# Exploring nanobody substitutions against a phosphopantetheinyl transferase

The target is a 4'-phosphopantetheinyl transferase superfamily protein from Nocardioides.

Target sequence: MSLPLRELAHALLREELGARSVGRLCPRCGSAAHGRPYAVGATARVSISYATDLVAVAWAEGPVGIDVEDVGPPVDGRPRAEFSVAEALFKAGAEVPVAPLPLPPAYVGAVAGEQVSWRLAGLGARAGRSR

Starting nanobody, numbered sequentially along the chain: QVQLVESGGGLVQPGGSLRLSCVASGFTYNPGILEEMGWFRQAPGKEREGLSRIGGPSSSYTSYSDSVKGRFTISRDNAKNTVYLQMNSLKPEDTAVYYCARFDINDVTSTPRLYWGQGTQVTVSS

Predicted starting complex, target first:
């Protein structure tokens, strides 16, 4: 029985960071209106992105962003890989390095951050592997 | 020389609406650069938060943070080199300085250039 992608992402972050929980409530102001995840009990900043049957999580001490997309037609003439680069940078909100993610063939994605770590989970994380 | 100028902020009651504008000038077209525009906000004592982004002049794609999705709409008028943020159903927690931003991305291996406007204050208070 598989867990929902959100639960898999939170379990990964608790395991990797020692976080007590992952939530949307900002620990500095108490608001859920910022629209990004926080790792309670850890100092790292985190970013999470979902695609069909895939979740990607990233963490770093500084600004960080990650994006994954299902492979598909270009968005308004732009390859989906370029969309992912732009989205990862938007989430980081800073001038940080960006790199493509080595993903299974059904996906494209990028991660933004200095000394960033990342992980994948879900059935799609295994889609490019032989069964 | 390059400049982003926001306008349209102000004081509004909860549930009200505002439309922000961001006029871009001084940028030279470069076909080797993936360019995008976006809106961010920062309240006192809080981290700067990304709200929405829109693709370049020939693009219609948009993206929103969960905190504003369904309430805020980003749009563009290419003839005026202007990007807008329509903000509806405003809440006290939307109180912040709102910044327009431009991302110039050369390729996937370089650090992008990120340009900021000066910001416009939005206050949501009864």
């Amino acid at each position: 029985m598989s867990l929902p992608l959100r639960e898999l992402a939170h379990a990964l972050l608790r395991e990797e960071l020692g976080a007590r929980s992952v939530g949307r409530l900002c620990p500095r102001c108490g608001s859920a209106a910022h629209g990004r995840p926080y790792a309670v009990g850890a100092t790292a900043r985190v970013s999470i992105s979902y695609a069909t049957d895939l979740v990607a999580v990233a963490w770093a001490e500084g600004p960080v962003g990650i994006d994954v997309e299902d492979v598909g037609p270009p968005v308004d003439g732009r390859p989906r890989a370029e969309f992912s680069v732009a989205e990862a940078l938007f989430k980081a909100g800073a001038e940080v390095p960006v790199a493509p993610l080595p993903l299974p063939p059904a996906y494209v994605g990028a991660v933004a951050g200095e000394q960033v770590s990342w992980r994948l989970a879900g059935l799609g994380a295994r889609a490019g592997r032989s069964r | 020389q390059v400049q982003l100028v926001e306008s349209g902020g102000g004081l509004v009651q909860p549930g009200g609406s505002l439309r922000l504008s961001c006029v871009a000038s001084g940028f030279t077209y470069n076909p080797g650069i993936l360019e995008e525009m976006g809106w961010f906000r920062q309240a006192p004592g809080k981290e700067r938060e990304g709200l929405s982004r829109i693709g370049g002049p020939s693009s219609s794609y948009t993206s929103y943070s969960d905190s504003v999705k369904g309430r805020f709409t980003i749009s563009r008028d290419n003839a005026k080199n202007t990007v807008y943020l329509q903000m509806n159903s405003l809440k006290p927690e939307d109180t912040a300085v709102y910044y327009c931003a431009r991302f110039d991305i050369n390729d996937v291996t370089s650090t992008p250039r990120l340009y900021w406007g000066q910001g416009t204050q939005v206050t949501v208070s009864s």

Every structure and binding outcome here is a computer prediction rather than a measurement.

## Mutant 1: Pro112 to Val

The first substitution changes Pro112 to Val in the binder's CDR3 loop. The starting design has no reliable position on the target, so the proline's contacts are unknown.

With Val112 installed, the nanobody is predicted to be an inferior binder. Its placement is also uncertain, and the start remains the best design so far.

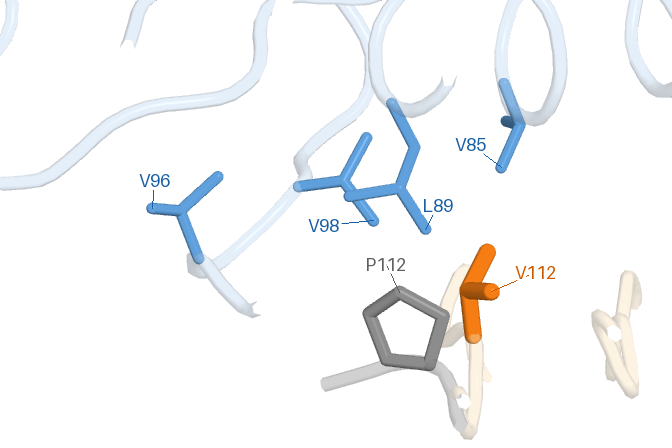
Pro112 to Val, with the old side chain in gray, the new one in orange, and target Val85, Leu89, Val96 and Val98 in blue. Here and below, any dashes link polar atoms that lie close in one sampled model; some don't hold up in repeat predictions, and the text doesn't count them.

## Mutant 2: Ser60 to Arg

In CDR2, Ser60 to Arg replaces a small polar residue, whose partners are unknown, with a long, positively charged one.

The model suggests that this leaves affinity lower than before. No dependable complex emerges to explain why, and Ser60 stays.

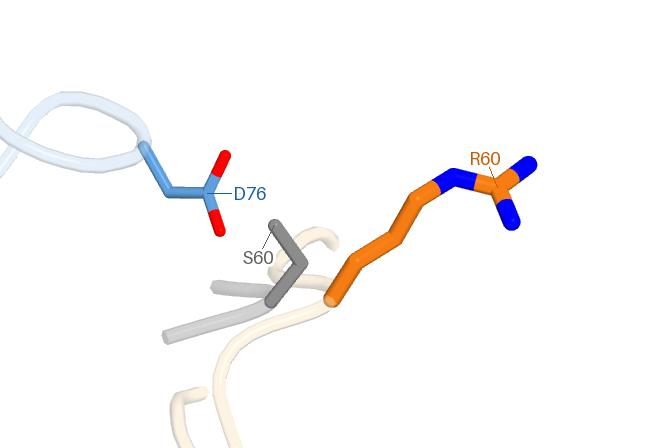
Ser60 to Arg, shown with target Asp76.

## Mutant 3: Leu114 to Asn

Leu114 to Asn trades a hydrophobic CDR3 side chain, with no contacts yet assigned, for a polar amide.

Per the model, binding moves downward relative to the best design so far. The docking is too uncertain to supply a reason, and leucine is kept.

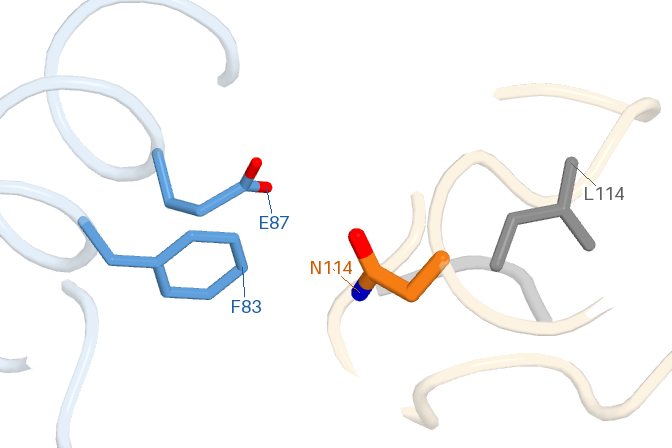
Leu114 to Asn, with the old binder overlaid on the new pose beside target Phe83 and Glu87.

## Mutant 4: Arg53 to Tyr and Phe103 to Tyr

Arg53 to Tyr removes a positive charge from CDR2, while Phe103 to Tyr adds a hydroxyl in CDR3. Neither original residue has known partners.

With both tyrosines in place, predicted binding falls. The two effects cannot be separated, no trustworthy pose appears, and both substitutions are dropped.

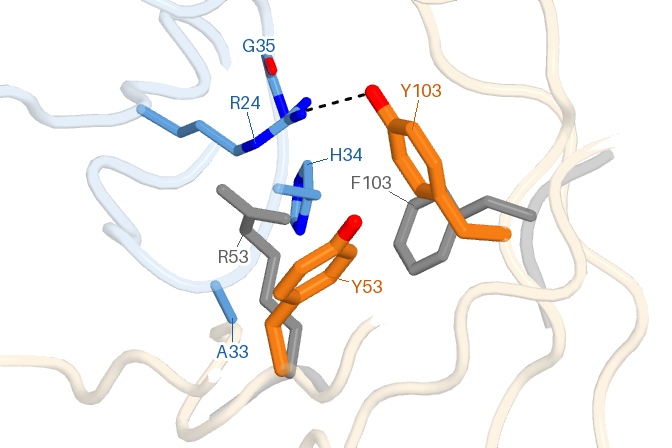
Arg53 to Tyr and Phe103 to Tyr, with the old binder overlaid on the new pose beside target Arg24, Ala33, His34 and Gly35.

## Mutant 5: Arg113 to Pro

Arg113 to Pro removes a charge and constrains the CDR3 backbone. What the arginine touches is unresolved.

Should this substitution be adopted, the target is expected to be held more weakly. There are no reliable contacts to interpret, and Arg113 remains.

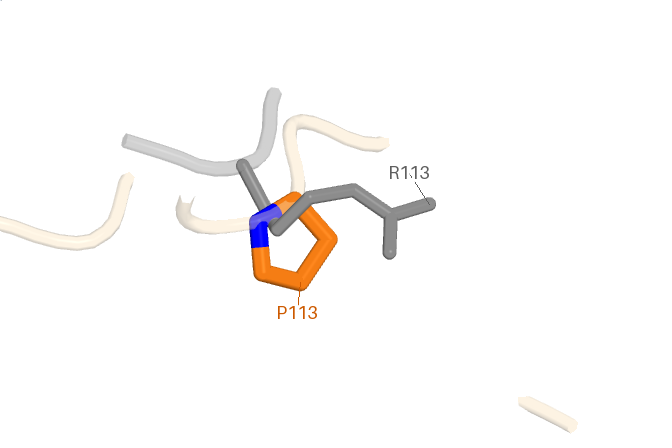
Arg113 to Pro, with the old binder overlaid on the new pose and no target residue near enough to draw.

## Mutant 6: Ile105 to Trp

Ile105 to Trp puts a large aromatic ring at another CDR3 position whose contacts are undetermined.

The substitution is a predicted loss for binding. The nanobody still lacks a convincing placement, so the cause is unclear. The start remains the best design so far.

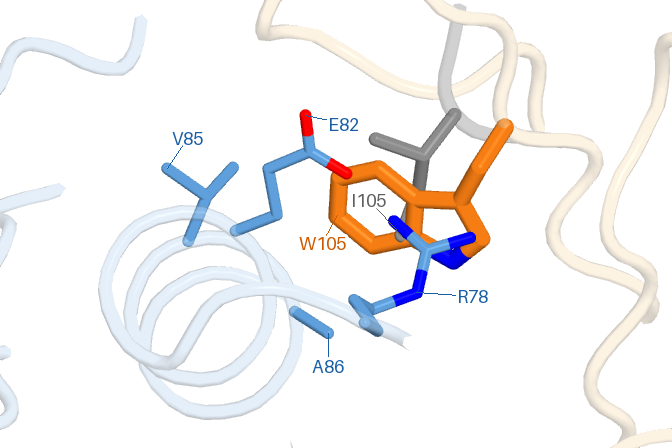
Ile105 to Trp, with the old binder overlaid on the new pose beside target Arg78, Glu82, Val85 and Ala86.

## Mutant 7: Ser110 to Leu and Pro112 to Val

This mutant combines Ser110 to Leu with Pro112 to Val in CDR3, where neither old residue has defined contacts.

With the pair installed, the nanobody is predicted to be a far superior binder, and it now docks convincingly. Leu110 rests against target Ala81, Glu82 and Pro100, while Val112 meets target Val85, Leu89 and Val98.

The two side chains probably anchor the loop on a largely hydrophobic patch formed by a helix and a strand. Val112 alone is unfavorable, so Leu110 matters here, although whether it would suffice without valine is untested. Both are carried forward.

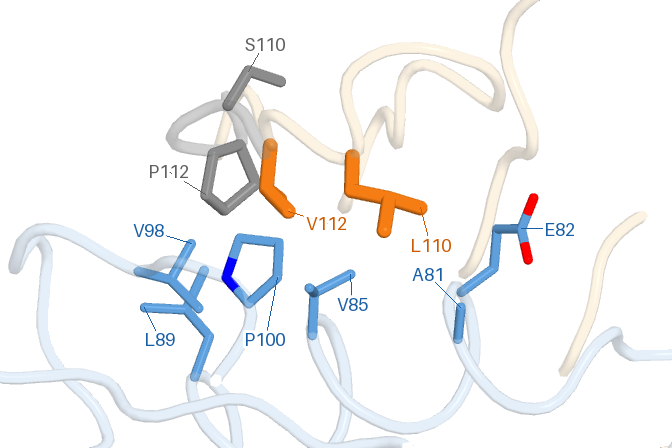
Ser110 to Leu and Pro112 to Val, with the old binder overlaid on the new pose beside target Ala81, Glu82, Val85, Leu89, Val98 and Pro100.

## Mutant 8: Arg53 to Tyr

Arg53 to Tyr now comes alone. In the best design so far, this CDR2 arginine lies against target Ala86, Glu87 and Phe90 and forms a salt bridge with Glu87.

The model suggests that the substitution leaves affinity far lower than before, and the well-defined pose disappears. Tyrosine offers packing surface but no positive charge, so the missing salt bridge is a likely cause. Arg53 is retained.

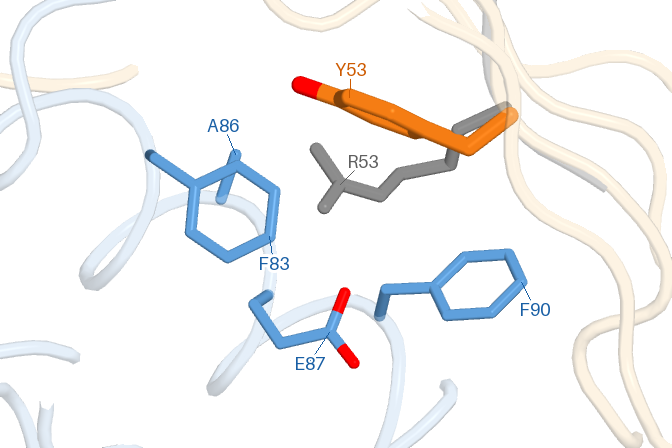
Arg53 to Tyr, with the mutant overlaid on the earlier pose beside target Phe83, Ala86, Glu87 and Phe90.

## Mutant 9: Val112 to Trp

Val112 to Trp enlarges the CDR3 side chain that contacts target Val85, Leu89 and Val98.

Per the model, binding moves sharply downward from the best design so far, and the placement becomes unreliable. The indole ring is probably too bulky for the space valine occupies: a hydrophobic side chain must also fit. Val112 stays.

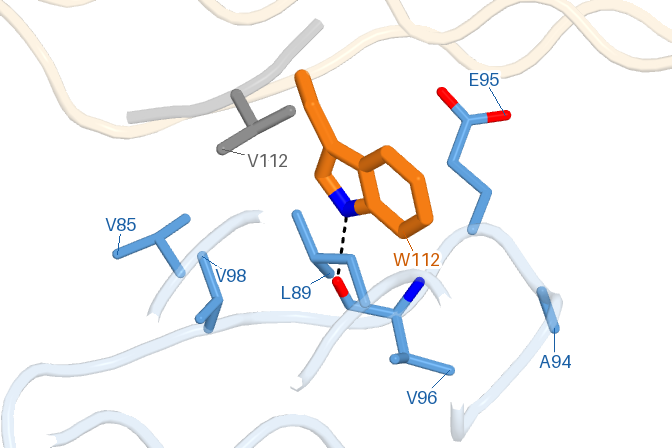
Val112 to Trp, shown with target Val85, Leu89, Ala94, Glu95, Val96 and Val98.

## Mutant 10: Ile105 to Pro and Leu114 to Pro

Ile105 to Pro and Leu114 to Pro both alter CDR3. Ile105 touches target Glu82, and Leu114 touches target Leu89 and Glu95.

With both prolines in place, predicted binding falls steeply, and no credible pose remains. Proline restricts the backbone and lacks an amide hydrogen, so the loop may lose its shape along with some packing. Either substitution or both could be responsible, and neither is kept.

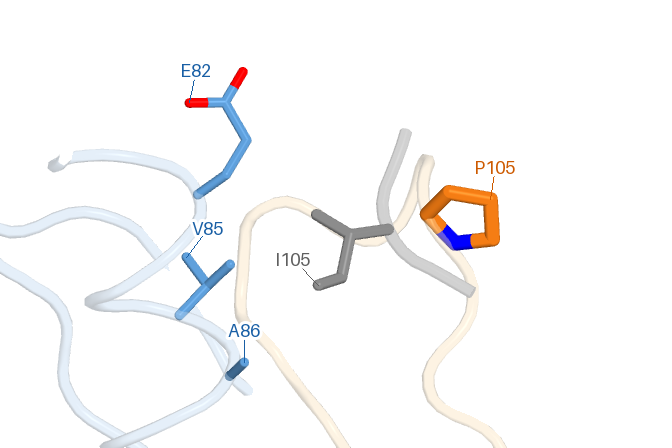
Ile105 to Pro, with the mutant overlaid on the earlier pose beside target Glu82, Val85 and Ala86.

## Mutant 11: Asp107 to Ile

Asp107 to Ile replaces an acidic CDR3 residue that only grazes target Glu82.

Should it be adopted, the target is expected to be held more tightly. Ile107 sits against Glu82, plausibly exchanging repulsion between two acids for contact with the glutamate's hydrocarbon stem.

The pose also shifts, so the benefit may not be purely local. Binder Ser59 and the backbone of Ser60 gain hydrogen bonds to target Asp76. Binder Glu36 gives up its salt bridge with target Arg78 and meets Ala86. This mutant becomes the best design so far.

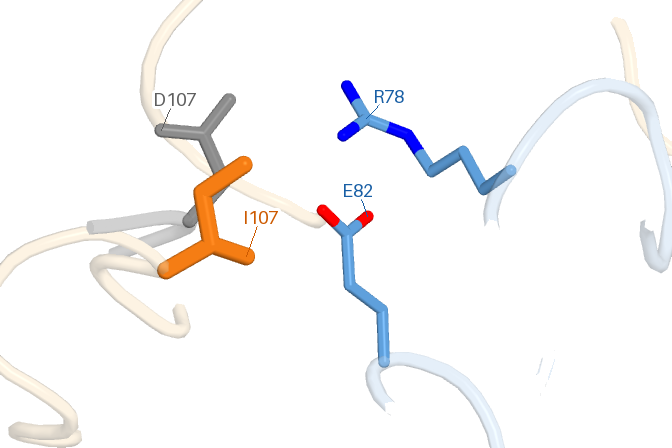
Asp107 to Ile, with the old binder overlaid on the new pose beside target Arg78 and Glu82.

## Mutant 12: Phe103 to Trp

Phe103 to Trp enlarges a CDR3 ring that rests on target Leu89 and Phe90.

The substitution is predicted to be roughly binding-neutral. Tryptophan touches the same residues, while nearby CDR3 contacts rearrange. The larger ring seems to fit without reaching new partners, and Phe103 stays.

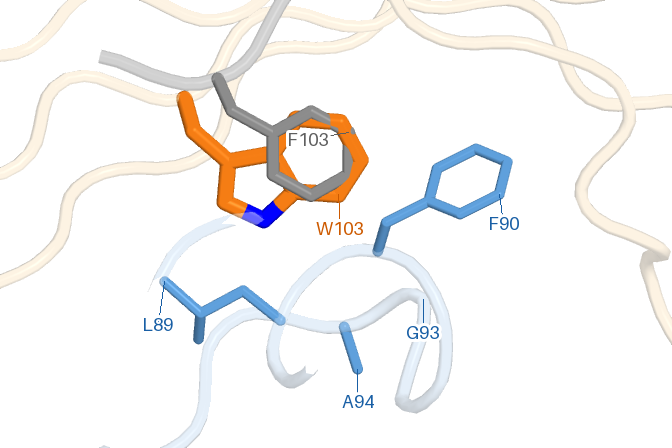
Phe103 to Trp, shown with target Leu89, Phe90, Gly93 and Ala94.

## Mutant 13: Glu36 to Ile

Glu36 to Ile removes a negative charge from CDR1, where the glutamate lies against target Ala86.

With Ile36 installed, the nanobody is predicted to be a superior binder. Isoleucine keeps that contact and probably suits alanine's methyl group better than an acid does, especially on a helix carrying Glu82 and Glu87.

Other changes may contribute: binder Leu34 reaches target Phe83, and binder Tyr61 gains a hydrogen bond to Glu87. Meanwhile, binder Arg53 loses some packing, and binder Arg113 loses a salt bridge with target Glu95. Ile36 is carried forward.

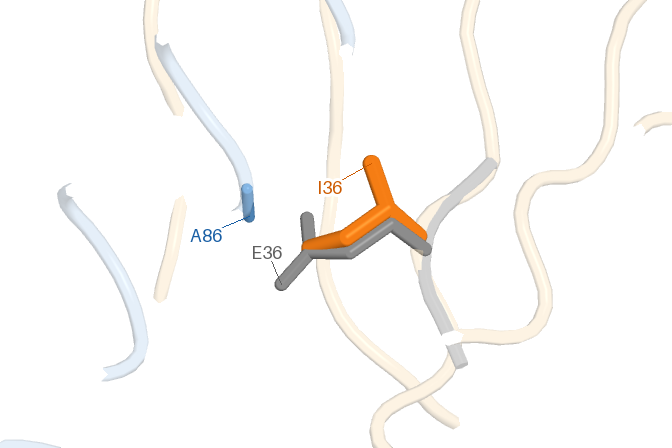
Glu36 to Ile, shown with target Ala86.

## Mutant 14: Val112 to Arg

Val112 to Arg introduces a long, charged side chain where the CDR3 valine now touches target Leu89 and Glu95.

The model suggests that this leaves affinity lower than before. Arginine keeps the Leu89 contact and adds a hydrogen bond to the backbone of target Val96, but forms no salt bridge with Glu95. The contacts do not fully explain the decline, though the site may prefer a compact nonpolar residue. Val112 is retained.

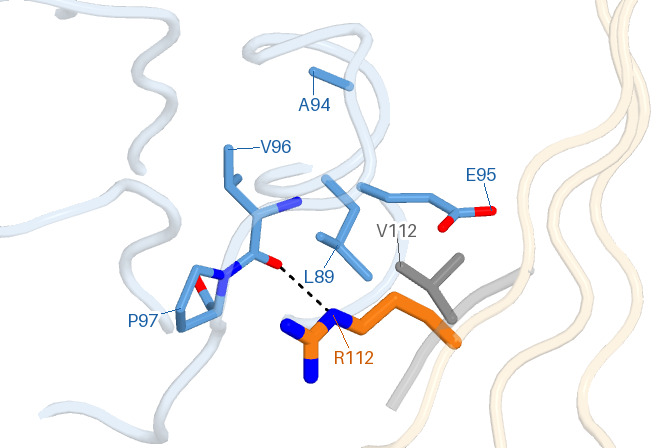
Val112 to Arg, shown with target Leu89, Ala94, Glu95, Val96 and Pro97.

## Mutant 15: Leu114 to Ile

Leu114 to Ile moves a side-chain branch in CDR3. The leucine contacts target Ala94 and Glu95, and its backbone forms a hydrogen bond to Glu95.

With Ile114 in place, predicted binding stays about level. The same contacts persist, probably because the two residues are similar in size and offer the same backbone groups. Leu114 stays.

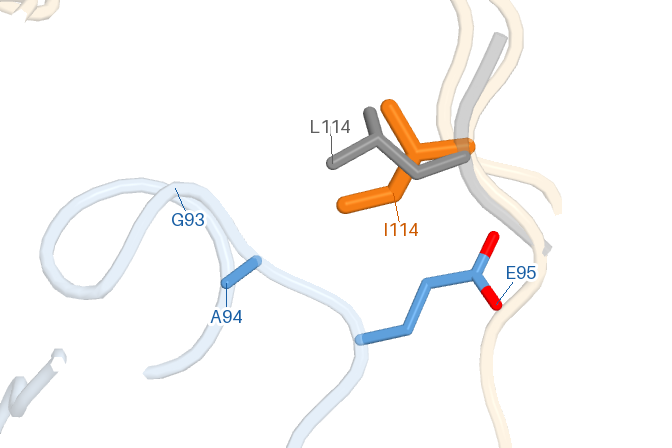
Leu114 to Ile, shown with target Gly93, Ala94 and Glu95.

## What this target wants from a binder

The best design overall is mutant 13, predicted to bind far better than the start. It carries Glu36 to Ile, Asp107 to Ile, Ser110 to Leu and Pro112 to Val.

Final sequence: QVQLVESGGGLVQPGGSLRLSCVASGFTYNPGILEIMGWFRQAPGKEREGLSRIGGPSSSYTSYSDSVKGRFTISRDNAKNTVYLQMNSLKPEDTAVYYCARFDINIVTLTVRLYWGQGTQVTVSS

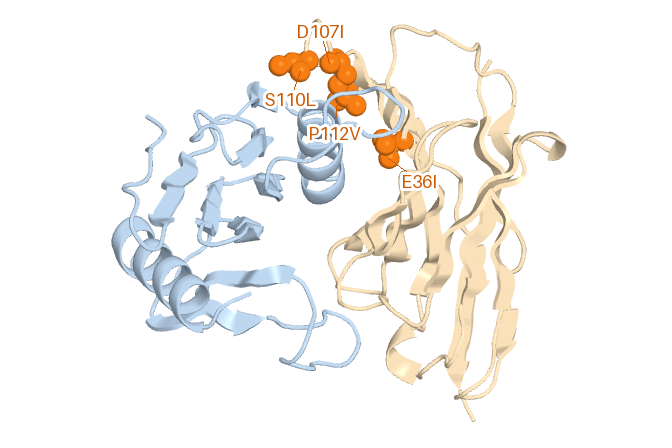
The final complex, with the target in pale blue, the binder in pale orange and side chains that differ from the start as orange spheres.

The predictions favor hydrophobic coverage of the target helix from Glu82 to Phe90. Aliphatic side chains at binder positions 34, 36, 105, 107, 110 and 112 provide it, together with Phe or Trp at 103. Leu or Ile at 114 extends the interface onto the target loop at Ala94 and Glu95.

The favored design also has polar partners for two target acids. Binder Arg53 forms a salt bridge with Glu87, supported by hydrogen bonds from Tyr61 and Ser63, while binder Ser59 and Ser60 form hydrogen bonds to Asp76. Further framework contacts, including binder Phe40 with target Phe90 and binder Glu47 with target Arg36, remain untested.

The predictions argue against acids at binder positions 36 and 107, tyrosine in place of Arg53, large side chains at 112, and prolines together at 105 and 114.